An arginine, flanked by a methionine and a histidine on one β-strand, marks the site studied here on a TonB-dependent receptor from Rhodanobacter. Neighbouring strands and a helix complete the surface. The target sequence, possibly a single domain of the receptor, is: MGNVSGKTGNGFTYEGDYQPPSAGRVHWTATFRHNGDYAGMRHGCVHNLPGASATDLDDAIKVDIESTWTDAH

The binder is an antibody Fv with this starting sequence: VH: QVQLVQSGAEVKKPGSSVKVSCKASGDNFILLDSSWVRQAPGQGLEWMGGIDLKNGDTNYAPKFQDTVTITADKSTNTVYMEMRSLRSEDTAVYYCASRLFDPEDLTMKEPWGQGTLVTVSS VL: QSALTQPASVSGSPGQSITISCTGTSSDVEDYAYISWYQQHPGKAPKLMIFDVSERPSGVSNRFSGSKSGNTASLTISGLQVEDEADYYCSSLDRAEYQWVFGGGTKLTVL

Predicted starting complex, target first:
């Protein structure tokens, strides 16, 4: 199980985790906070990552988590 | 405030199919994902599957993998659950539950639909 | 696949506090994520009372609180009221299978 953390472009911090890759798919979950206050959680999946390095995997997961909160409309 | 409104009750014969809709309506929200949960008479809640509205990915409990298809229409904020090869033990109330982001208070919400009774009898 | 165990029933008197447990049967506690609690009155849809172990949605009374120790989550209702009589379900995301699971439900009777 991998762990990632970071900030979204619109000001949320997150702490996420992901499962080992299976059949080229990686499932993740993340908890979001804004100014320290709980905002919610998301889950998702990144596809087509067979053979990715640990660094490449962390980066792909962070991109997917962070895109969830940039589509505010 | 966002409401989930489901299609009306259905009476079906064994071997047939049913498609239940769930429309999210309201202002100023982002629909993130939706789940379908059923409840047979006098029984507990049973998760059937869900759909991620960002990319259309579906995920199903193994029991429903072969008979249930979940789809969505992003343009109308409507999610559908179709169940095929109905049997009498599929008689239940079917609920949709969605997670959505409310940009006004910066939090997620989880409204539930009112439920759709599907009765399967010969 | 992981399972969540709840007592079949719990009872209490108005004004008392009661606790409903929700215990995972998997030996790997990391299998259980985002524990939530739902209240369901007869003939009604479930209502989310607690999410992510202890977070309370707006509009939910602070008489409802949640906690977790190991693979056991707890819902506590203080100042019990007659309208709290309902069925209560816990749920979790099973990280190993990436699937949501519900506990079997607990009937709360207010005497």
């Amino acid at each position: 199980m991998g762990n990632v953390s970071g900030k979204t472009g619109n000001g949320f911090t997150y702490e996420g985790d992901y499962q080992p890759p299976s059949a080229g798919r990686v499932h993740w979950t993340a908890t979001f906070r804004h100014n320290g206050d709980y905002a919610g959680m998301r889950h998702g999946c990144v596809h087509n990552l067979p053979g990715a390095s640990a660094t490449d995997l962390d980066d792909a997961i962070k991109v997917d988590i962070e895109s969830t909160w940039t589509d505010a409309h | 405030q966002v409401q989930l409104v489901q299609s009306g009750a259905e009476v079906k014969k064994p071997g047939s199919s049913v498609k239940v809709s769930c429309k999210a309506s309201g202002d100023n929200f982002i629909l993130l994902d939706s789940s379908w949960v059923r409840q047979a008479p006098g029984q507990g809640l049973e998760w059937m599957g869900g759909i991620d509205l960002k990319n259309g990915d579906t995920n199903y409990a193994p029991k429903f993998q072969d008979t249930v298809t979940i789809t969505a229409d992003k343009s109308t904020n409507t999610v559908y659950m179709e169940m095929r090869s109905l049997r009498s033990e599929d008689t239940a109330v079917y609920y949709c539950a969605s997670r959505l982001f409310d940009p006004e208070d910066l939090t997620m919400k989880e409204p539930w639909g009112q439920g759709t009774l599907v009765t399967v009898s010969s | 696949q992981s399972a969540l165990t709840q007592p079949a029933s719990v009872s209490g008197s108005p004004g008392q506090s009661i606790t409903i447990s929700c215990t995972g049967t998997s030996s790997d506690v990391e299998d259980y994520a985002y524990i939530s609690w739902y209240q369901q009155h007869p003939g009604k849809a479930p209502k989310l009372m607690i999410f992510d172990v202890s977070e309370r949605p707006s509009g939910v009374s602070n008489r409802f609180s949640g906690s977790k120790s190991g693979n056991t989550a707890s819902l506590t209702i203080s100042g019990l009221q007659v309208e709290d009589e309902a069925d209560y379900y816990c749920s979790s995301l099973d990280r190993a299978e990436y699937q949501w699971v519900f506990g079997g439900g607990t009937k709360l009777t207010v005497l």

Every structure and binding change here is computed, and none is measured at the bench. Binder residues are labelled HC or LC for heavy or light chain and are numbered sequentially along each chain; unlabelled residues belong to the target. Each mutant is made from, and compared with, the working design, meaning the best one so far.

## Mutant 1: HC 101

HC F101A removes a CDR-H3 ring that rests against target F12 and the helix residue W69. The result is a large predicted loss. No reliable complex emerges, which suggests that this aromatic patch needs far more cover than a methyl group gives.

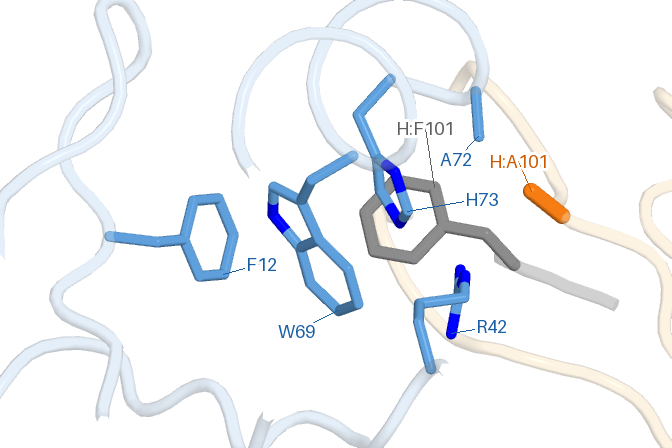
HC F101A near target F12, W69 and A72, with the old side chain gray, the new one orange and target residues blue. These views use one predicted model apiece and draw its polar contacts as dashes; the text follows the consensus of the predictions, so the two can differ.

## Mutant 2: HC 106 and 108

HC L106W and HC M108E both alter CDR-H3. The leucine touches F12 and H34, while the methionine pairs its backbone with A39 and lies over G40, M41, R42 and W69. Predicted binding is sharply reduced, and the binder's placement becomes uncertain. Crowding by tryptophan or a charge in a largely nonpolar spot could each be responsible.

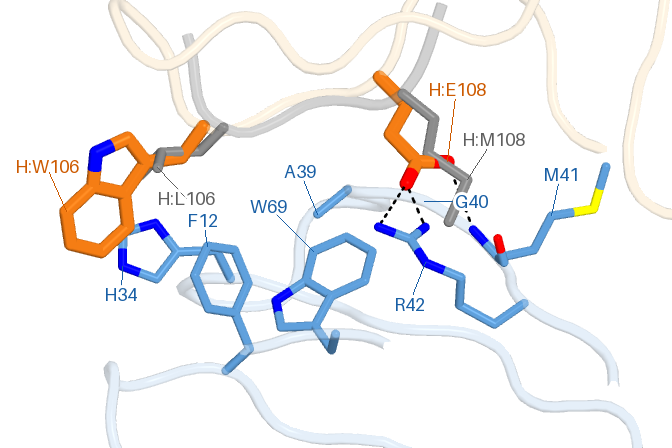
HC L106W and HC M108E beside target F12, H34, M41 and W69.

## Mutant 3: HC 54 and LC 98

HC K54R changes a CDR-H2 lysine that forms a salt bridge with D64 and a hydrogen bond with S67. LC Y98L replaces a CDR-L3 tyrosine that contacts H27 and H43 and hydrogen-bonds to the G44 backbone. The mutant outperforms the starting design in silico and becomes the working design.

Arginine keeps the salt bridge and the S67 bond and also reaches T68. Leucine fits against H27, H43 and G44, and the nearby LC A96 backbone now bonds to H27, although HC M108 loses touch with R42 and W69. A closer-seated CDR-L3 or the longer arginine may explain the gain.

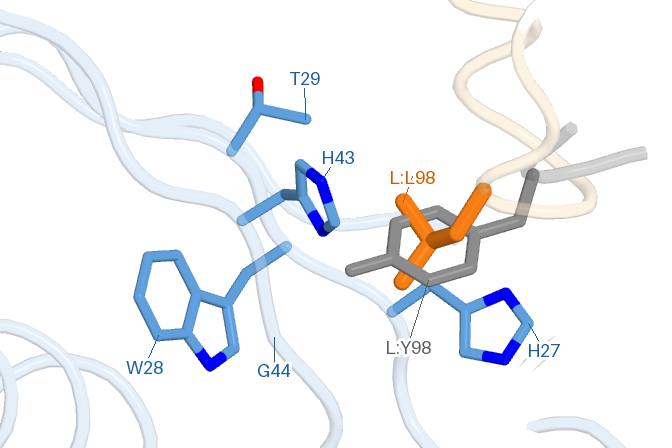
LC Y98L next to target H27, H43 and G44.

## Mutant 4: HC 54, LC 96 and LC 98

HC R54K and LC L98Y restore the original residues, giving up the arginine at D64, S67 and T68 and the leucine at H27, H43 and G44. LC A96S changes the alanine whose backbone bonds to H27. This is a poorer predicted binder and is set aside. Lysine does not recover the D64 salt bridge, and serine makes no lasting contact. Tyrosine's hydrogen bonds to H43 and G44 apparently fail to compensate.

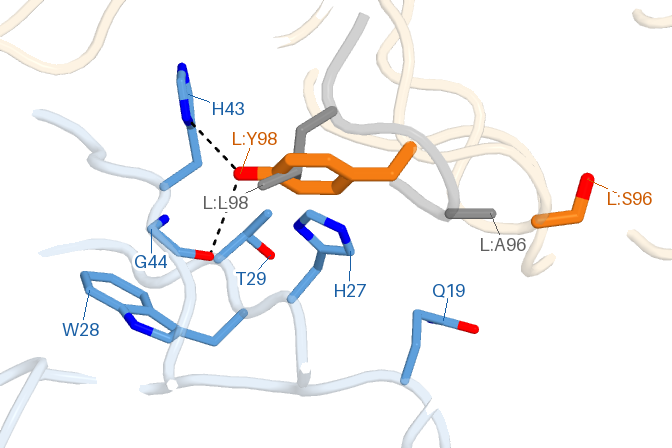
LC L98Y and LC A96S near target H27, H43 and G44.

## Mutant 5: HC 106 and LC 34

HC L106Y enlarges the leucine at F12 and H34. LC Y34K replaces a CDR-L1 tyrosine that lies against T29 and M41 and hydrogen-bonds to T29. A much weaker binder is expected, with no dependable docking geometry. Lysine may be a poor partner for M41, or the bulkier HC 106 may not fit.

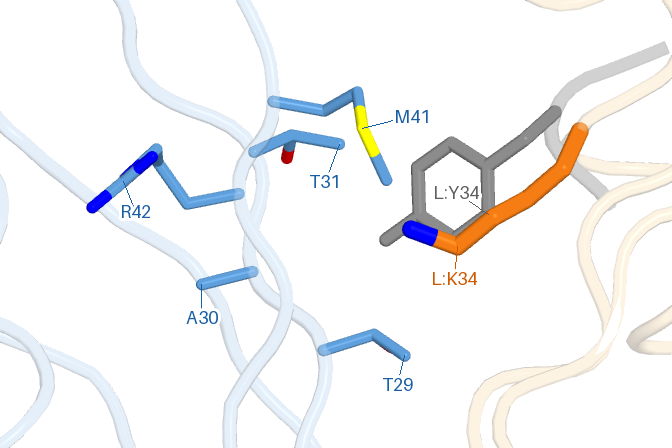
LC Y34K, overlaid on the earlier design's pose, near target T29, M41 and R42.

## Mutant 6: LC 34, 52 and 93

LC Y34F removes the hydroxyl that bonds to T29. LC D52Q alters a CDR-L2 aspartate that touches and hydrogen-bonds to Y38, and LC L93N replaces a CDR-L3 leucine lying against H43. Together they bring a large predicted loss. With three separate contacts changed and no credible complex to inspect, the cause cannot be assigned.

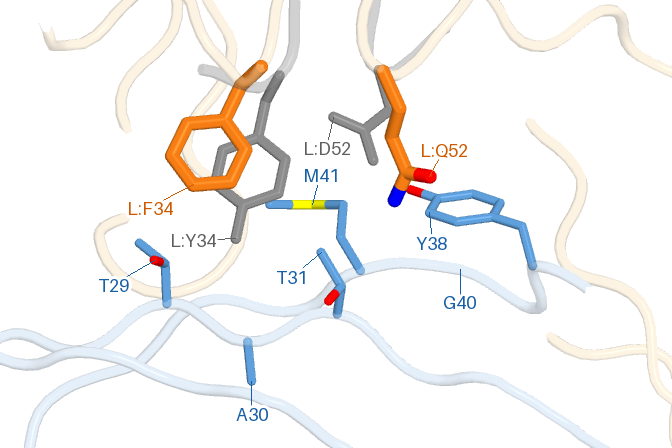
LC Y34F and LC D52Q, placed on the earlier design's pose, near target T29, Y38 and M41.

## Mutant 7: HC 99 and LC 93

HC R99E reverses the charge of a CDR-H3 arginine that sits close to target R42 and hydrogen-bonds to H43 and the M41 backbone. LC L93F enlarges the leucine at H43. The mutant underperforms badly in silico, and its orientation is unresolved. Glutamate might complement R42, but it cannot donate a hydrogen bond to a backbone carbonyl as arginine can. The new ring may also crowd H43.

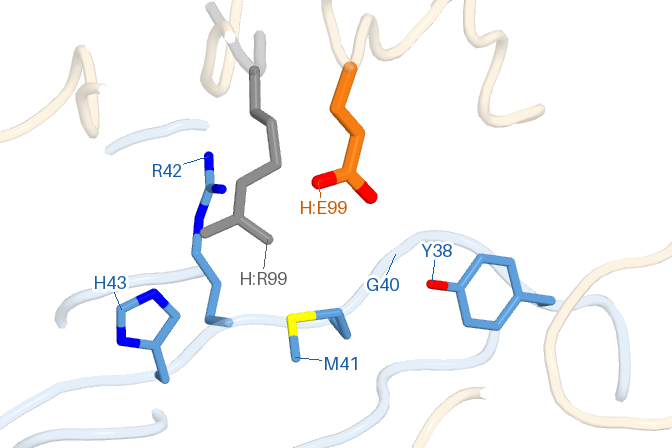
HC R99E beside target M41, R42 and H43.

## Mutant 8: HC 107, LC 96 and LC 97

HC T107K lengthens a CDR-H3 residue that only grazes Y38 and A39. LC A96S and LC E97D alter CDR-L3, where the alanine backbone bonds to H27 and the glutamate just brushes it. Predicted binding is improved, and all three edits enter the working design.

Lysine adds a hydrogen bond to the Y38 backbone, while serine and aspartate preserve the earlier contacts. The new bond is a plausible source of the gain, though no edit is tested alone.

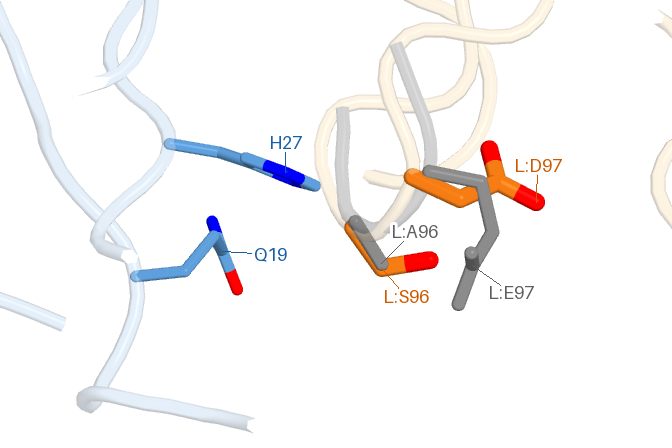
LC A96S and LC E97D near target Q19 and H27.

## Mutant 9: HC 101 and LC 55

HC F101I replaces the ring that now touches F12, W69, A72 and H73. LC E55D shortens a CDR-L2 glutamate resting on Y38. The predicted loss is large, and no trustworthy arrangement is found. Isoleucine is hydrophobic but lacks a flat face, so it may fit the aromatic patch poorly; the shorter acid could contribute too.

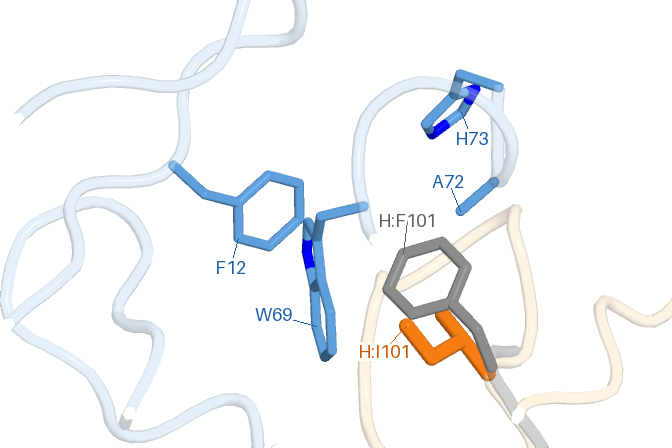
HC F101I, superimposed on the earlier design's pose, among target F12, W69, A72 and H73.

## Mutant 10: LC 51

LC F51Y adds a hydroxyl to a framework phenylalanine that leans on Y38. This makes a far poorer predicted binder, without a well-defined complex. The known contact does not explain so large an effect, though the rigid ring may have no room for an extra atom at its tip.

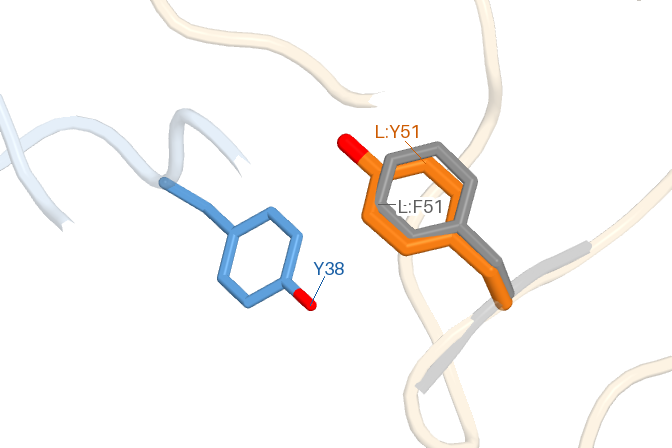
LC F51Y, set into the earlier design's pose, beside target Y38.

## Mutant 11: LC 52

LC D52P replaces the aspartate that touches and hydrogen-bonds to Y38. Predicted binding is essentially unchanged, so the working design keeps aspartate. Proline still contacts Y38 without the bond. LC F51 shifts from Y38 to M41, LC R95 reaches T29, and LC L93 leaves H43. The hydrogen bond seems dispensable when other packing can adjust.

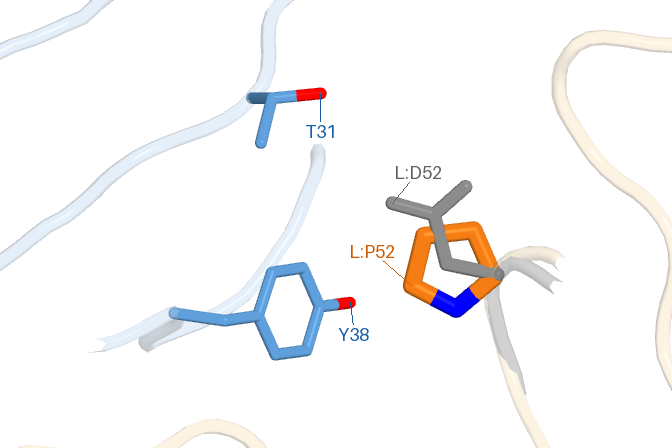
LC D52P near target T31 and Y38.

## Mutant 12: HC 106, LC 51 and LC 55

HC L106I reshapes the leucine at F12 and H34, while LC F51K and LC E55D change two residues that flank Y38. The mutant underperforms the working design in silico. Both new LC residues still reach Y38, the flexible lysine perhaps adapting where tyrosine cannot. Isoleucine keeps H34 but loses F12, and the backbone bonds from HC L32 to R42 and from HC K107 to Y38 disappear. These losses probably share the cost.

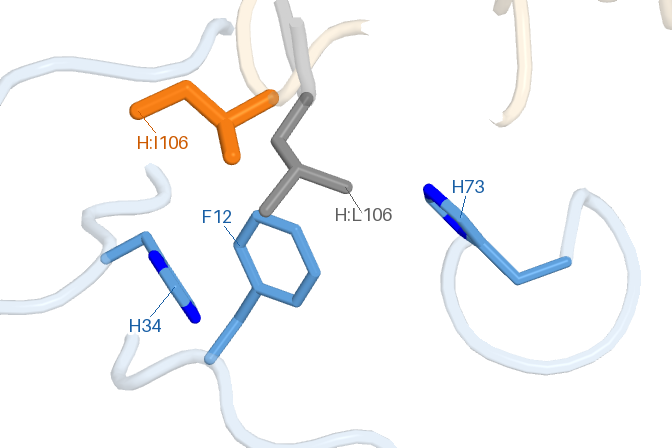
HC L106I near target F12, H34 and H73.

## Mutant 13: HC 101, HC 106 and LC 93

HC F101V shrinks the ring between F12 and the helix, HC L106A trims the leucine at F12 and H34, and LC L93Q puts a polar group at H43. Predicted binding falls steeply, leaving the docking in doubt. Both HC edits take nonpolar surface away from F12, a likely but unseparated cause.

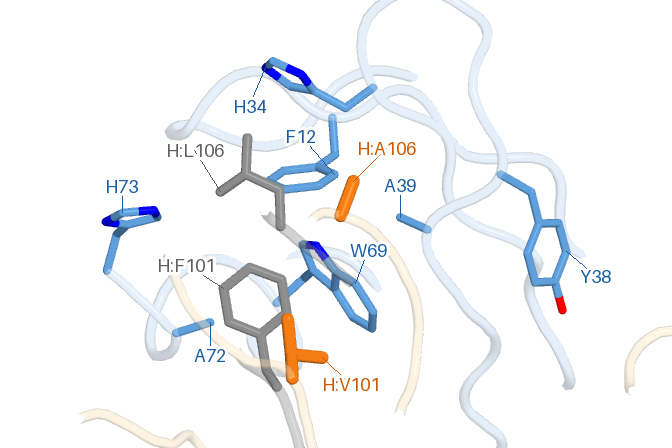
HC F101V and HC L106A, mapped onto the earlier design's pose, near target F12, H34 and W69.

## Mutant 14: HC 57 and 101

HC D57L changes a CDR-H2 aspartate now in only marginal contact with C45. HC F101Y adds a hydroxyl to the ring among F12, W69, A72 and H73. The mutant is expected to be a much weaker binder, and no convincing complex forms. The hydroxyl may be crowded or buried without a partner, but the loss of the aspartate could also matter.

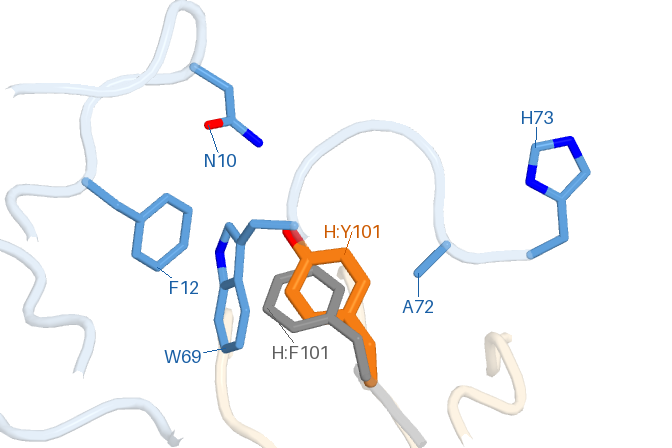
HC F101Y near target N10, F12, W69 and H73.

## Mutant 15: HC 32

HC L32M alters a CDR-H1 leucine that lies against R42 and bonds to it through the backbone. Predicted binding holds about level, and leucine stays. Methionine preserves both interactions and extends to W69, which HC M108 also touches again. The position seems to accept a flexible hydrophobe, but additional contact does not guarantee a predicted gain.

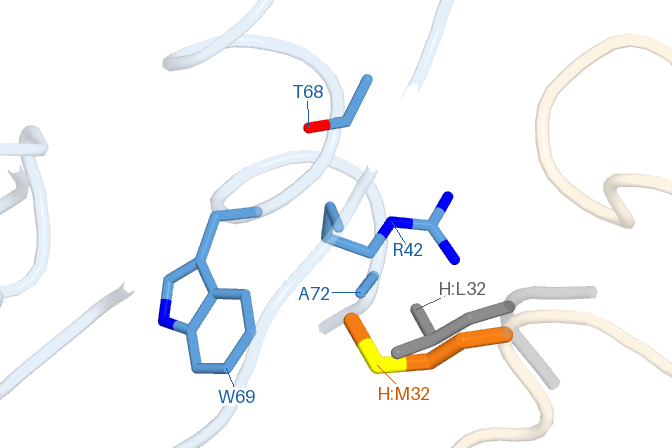
HC L32M beside target R42, T68 and W69.

## Mutant 16: HC 32 and LC 55

HC L32I changes the same leucine at R42, and LC E55D shortens the glutamate at Y38. A large predicted loss follows, with no secure placement. Unlike leucine and methionine, isoleucine branches next to the backbone and may disturb the bond to R42. LC E55D appears only in combinations that underperform, however, so it remains a suspect.

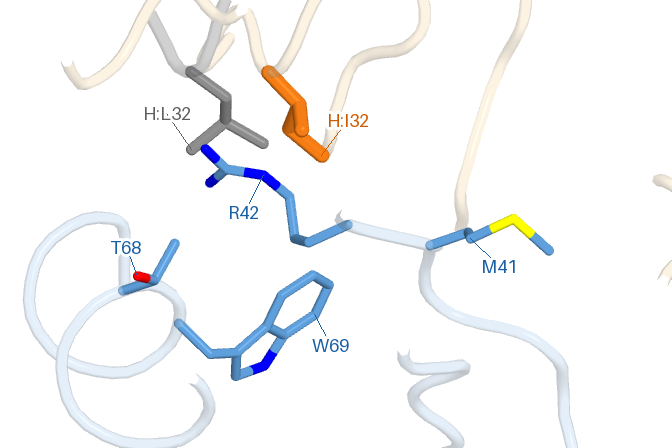
HC L32I near target M41, R42 and W69.

## Mutant 17: LC 34

LC Y34F, now alone, removes the hydroxyl from a ring that contacts T29 and M41 and hydrogen-bonds to T29 and T31. The edit gives a predicted gain and is kept. Phenylalanine retains T29 and M41 and adds R42, while LC E30 reaches M1 and LC R95 reaches Q19. Freed from its hydrogen bonds, the ring may settle more snugly. The loss in mutant 6 therefore probably comes from its other edits, although the background differs.

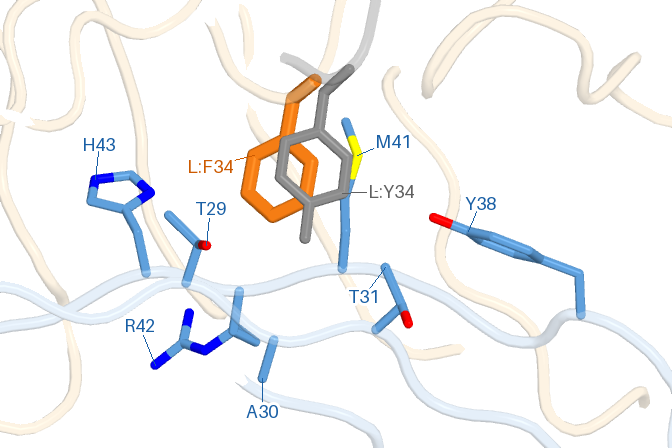
LC Y34F near target T29, T31, M41 and R42.

## What the target asks of a binder

Mutant 17 is the best design overall, carrying HC K54R and T107K with LC Y34F, A96S, E97D and Y98L. It is a far better predicted binder than the starting design, though its modelled interface is only moderately certain. Its sequence is: VH: QVQLVQSGAEVKKPGSSVKVSCKASGDNFILLDSSWVRQAPGQGLEWMGGIDLRNGDTNYAPKFQDTVTITADKSTNTVYMEMRSLRSEDTAVYYCASRLFDPEDLKMKEPWGQGTLVTVSS VL: QSALTQPASVSGSPGQSITISCTGTSSDVEDYAFISWYQQHPGKAPKLMIFDVSERPSGVSNRFSGSKSGNTASLTISGLQVEDEADYYCSSLDRSDLQWVFGGGTKLTVL

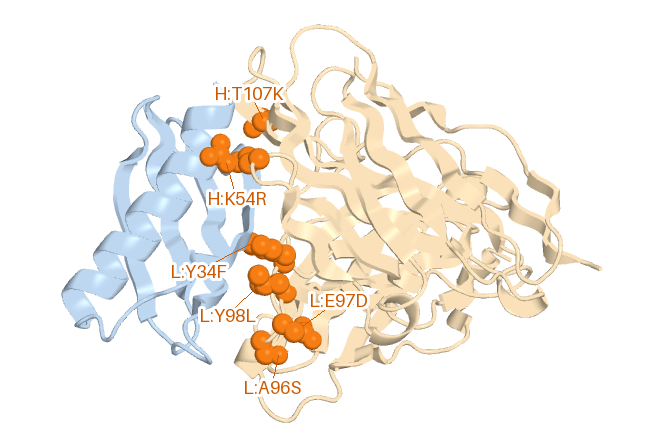
The final complex, with the target pale blue, the binder pale orange and side chains that differ from the start as orange spheres.

The predictions favor phenylalanine at HC 101 against F12 and W69, at LC 34 against T29 and M41, and at LC 51 against Y38. These preferences have the firmest support, because each is tested by a single edit. HC 32 accepts leucine or methionine beside R42, and LC 52 accepts aspartate or proline.

Along the central strand, the favored design hydrogen-bonds to the target backbone through HC R99, HC K107 and the main chain of HC M108, and it meets R42 with the acids HC D33 and HC D52. Evidence from combined edits also supports arginine at HC 54 by the helix, leucine at HC 106 by F12 and H34, and leucines at LC 93 and LC 98 by H43.

The predictions argue against shrinking HC 101 or adding a hydroxyl at LC 51. Less directly, they disfavor other replacements at HC 101, acids at HC 99 or HC 108, isoleucine at HC 32, lysine at LC 34, aspartate at LC 55, and reshaping HC 106 or LC 93. On this surface, closely fitted nonpolar side chains and backbone hydrogen bonds appear to matter more than keeping every polar side-chain contact.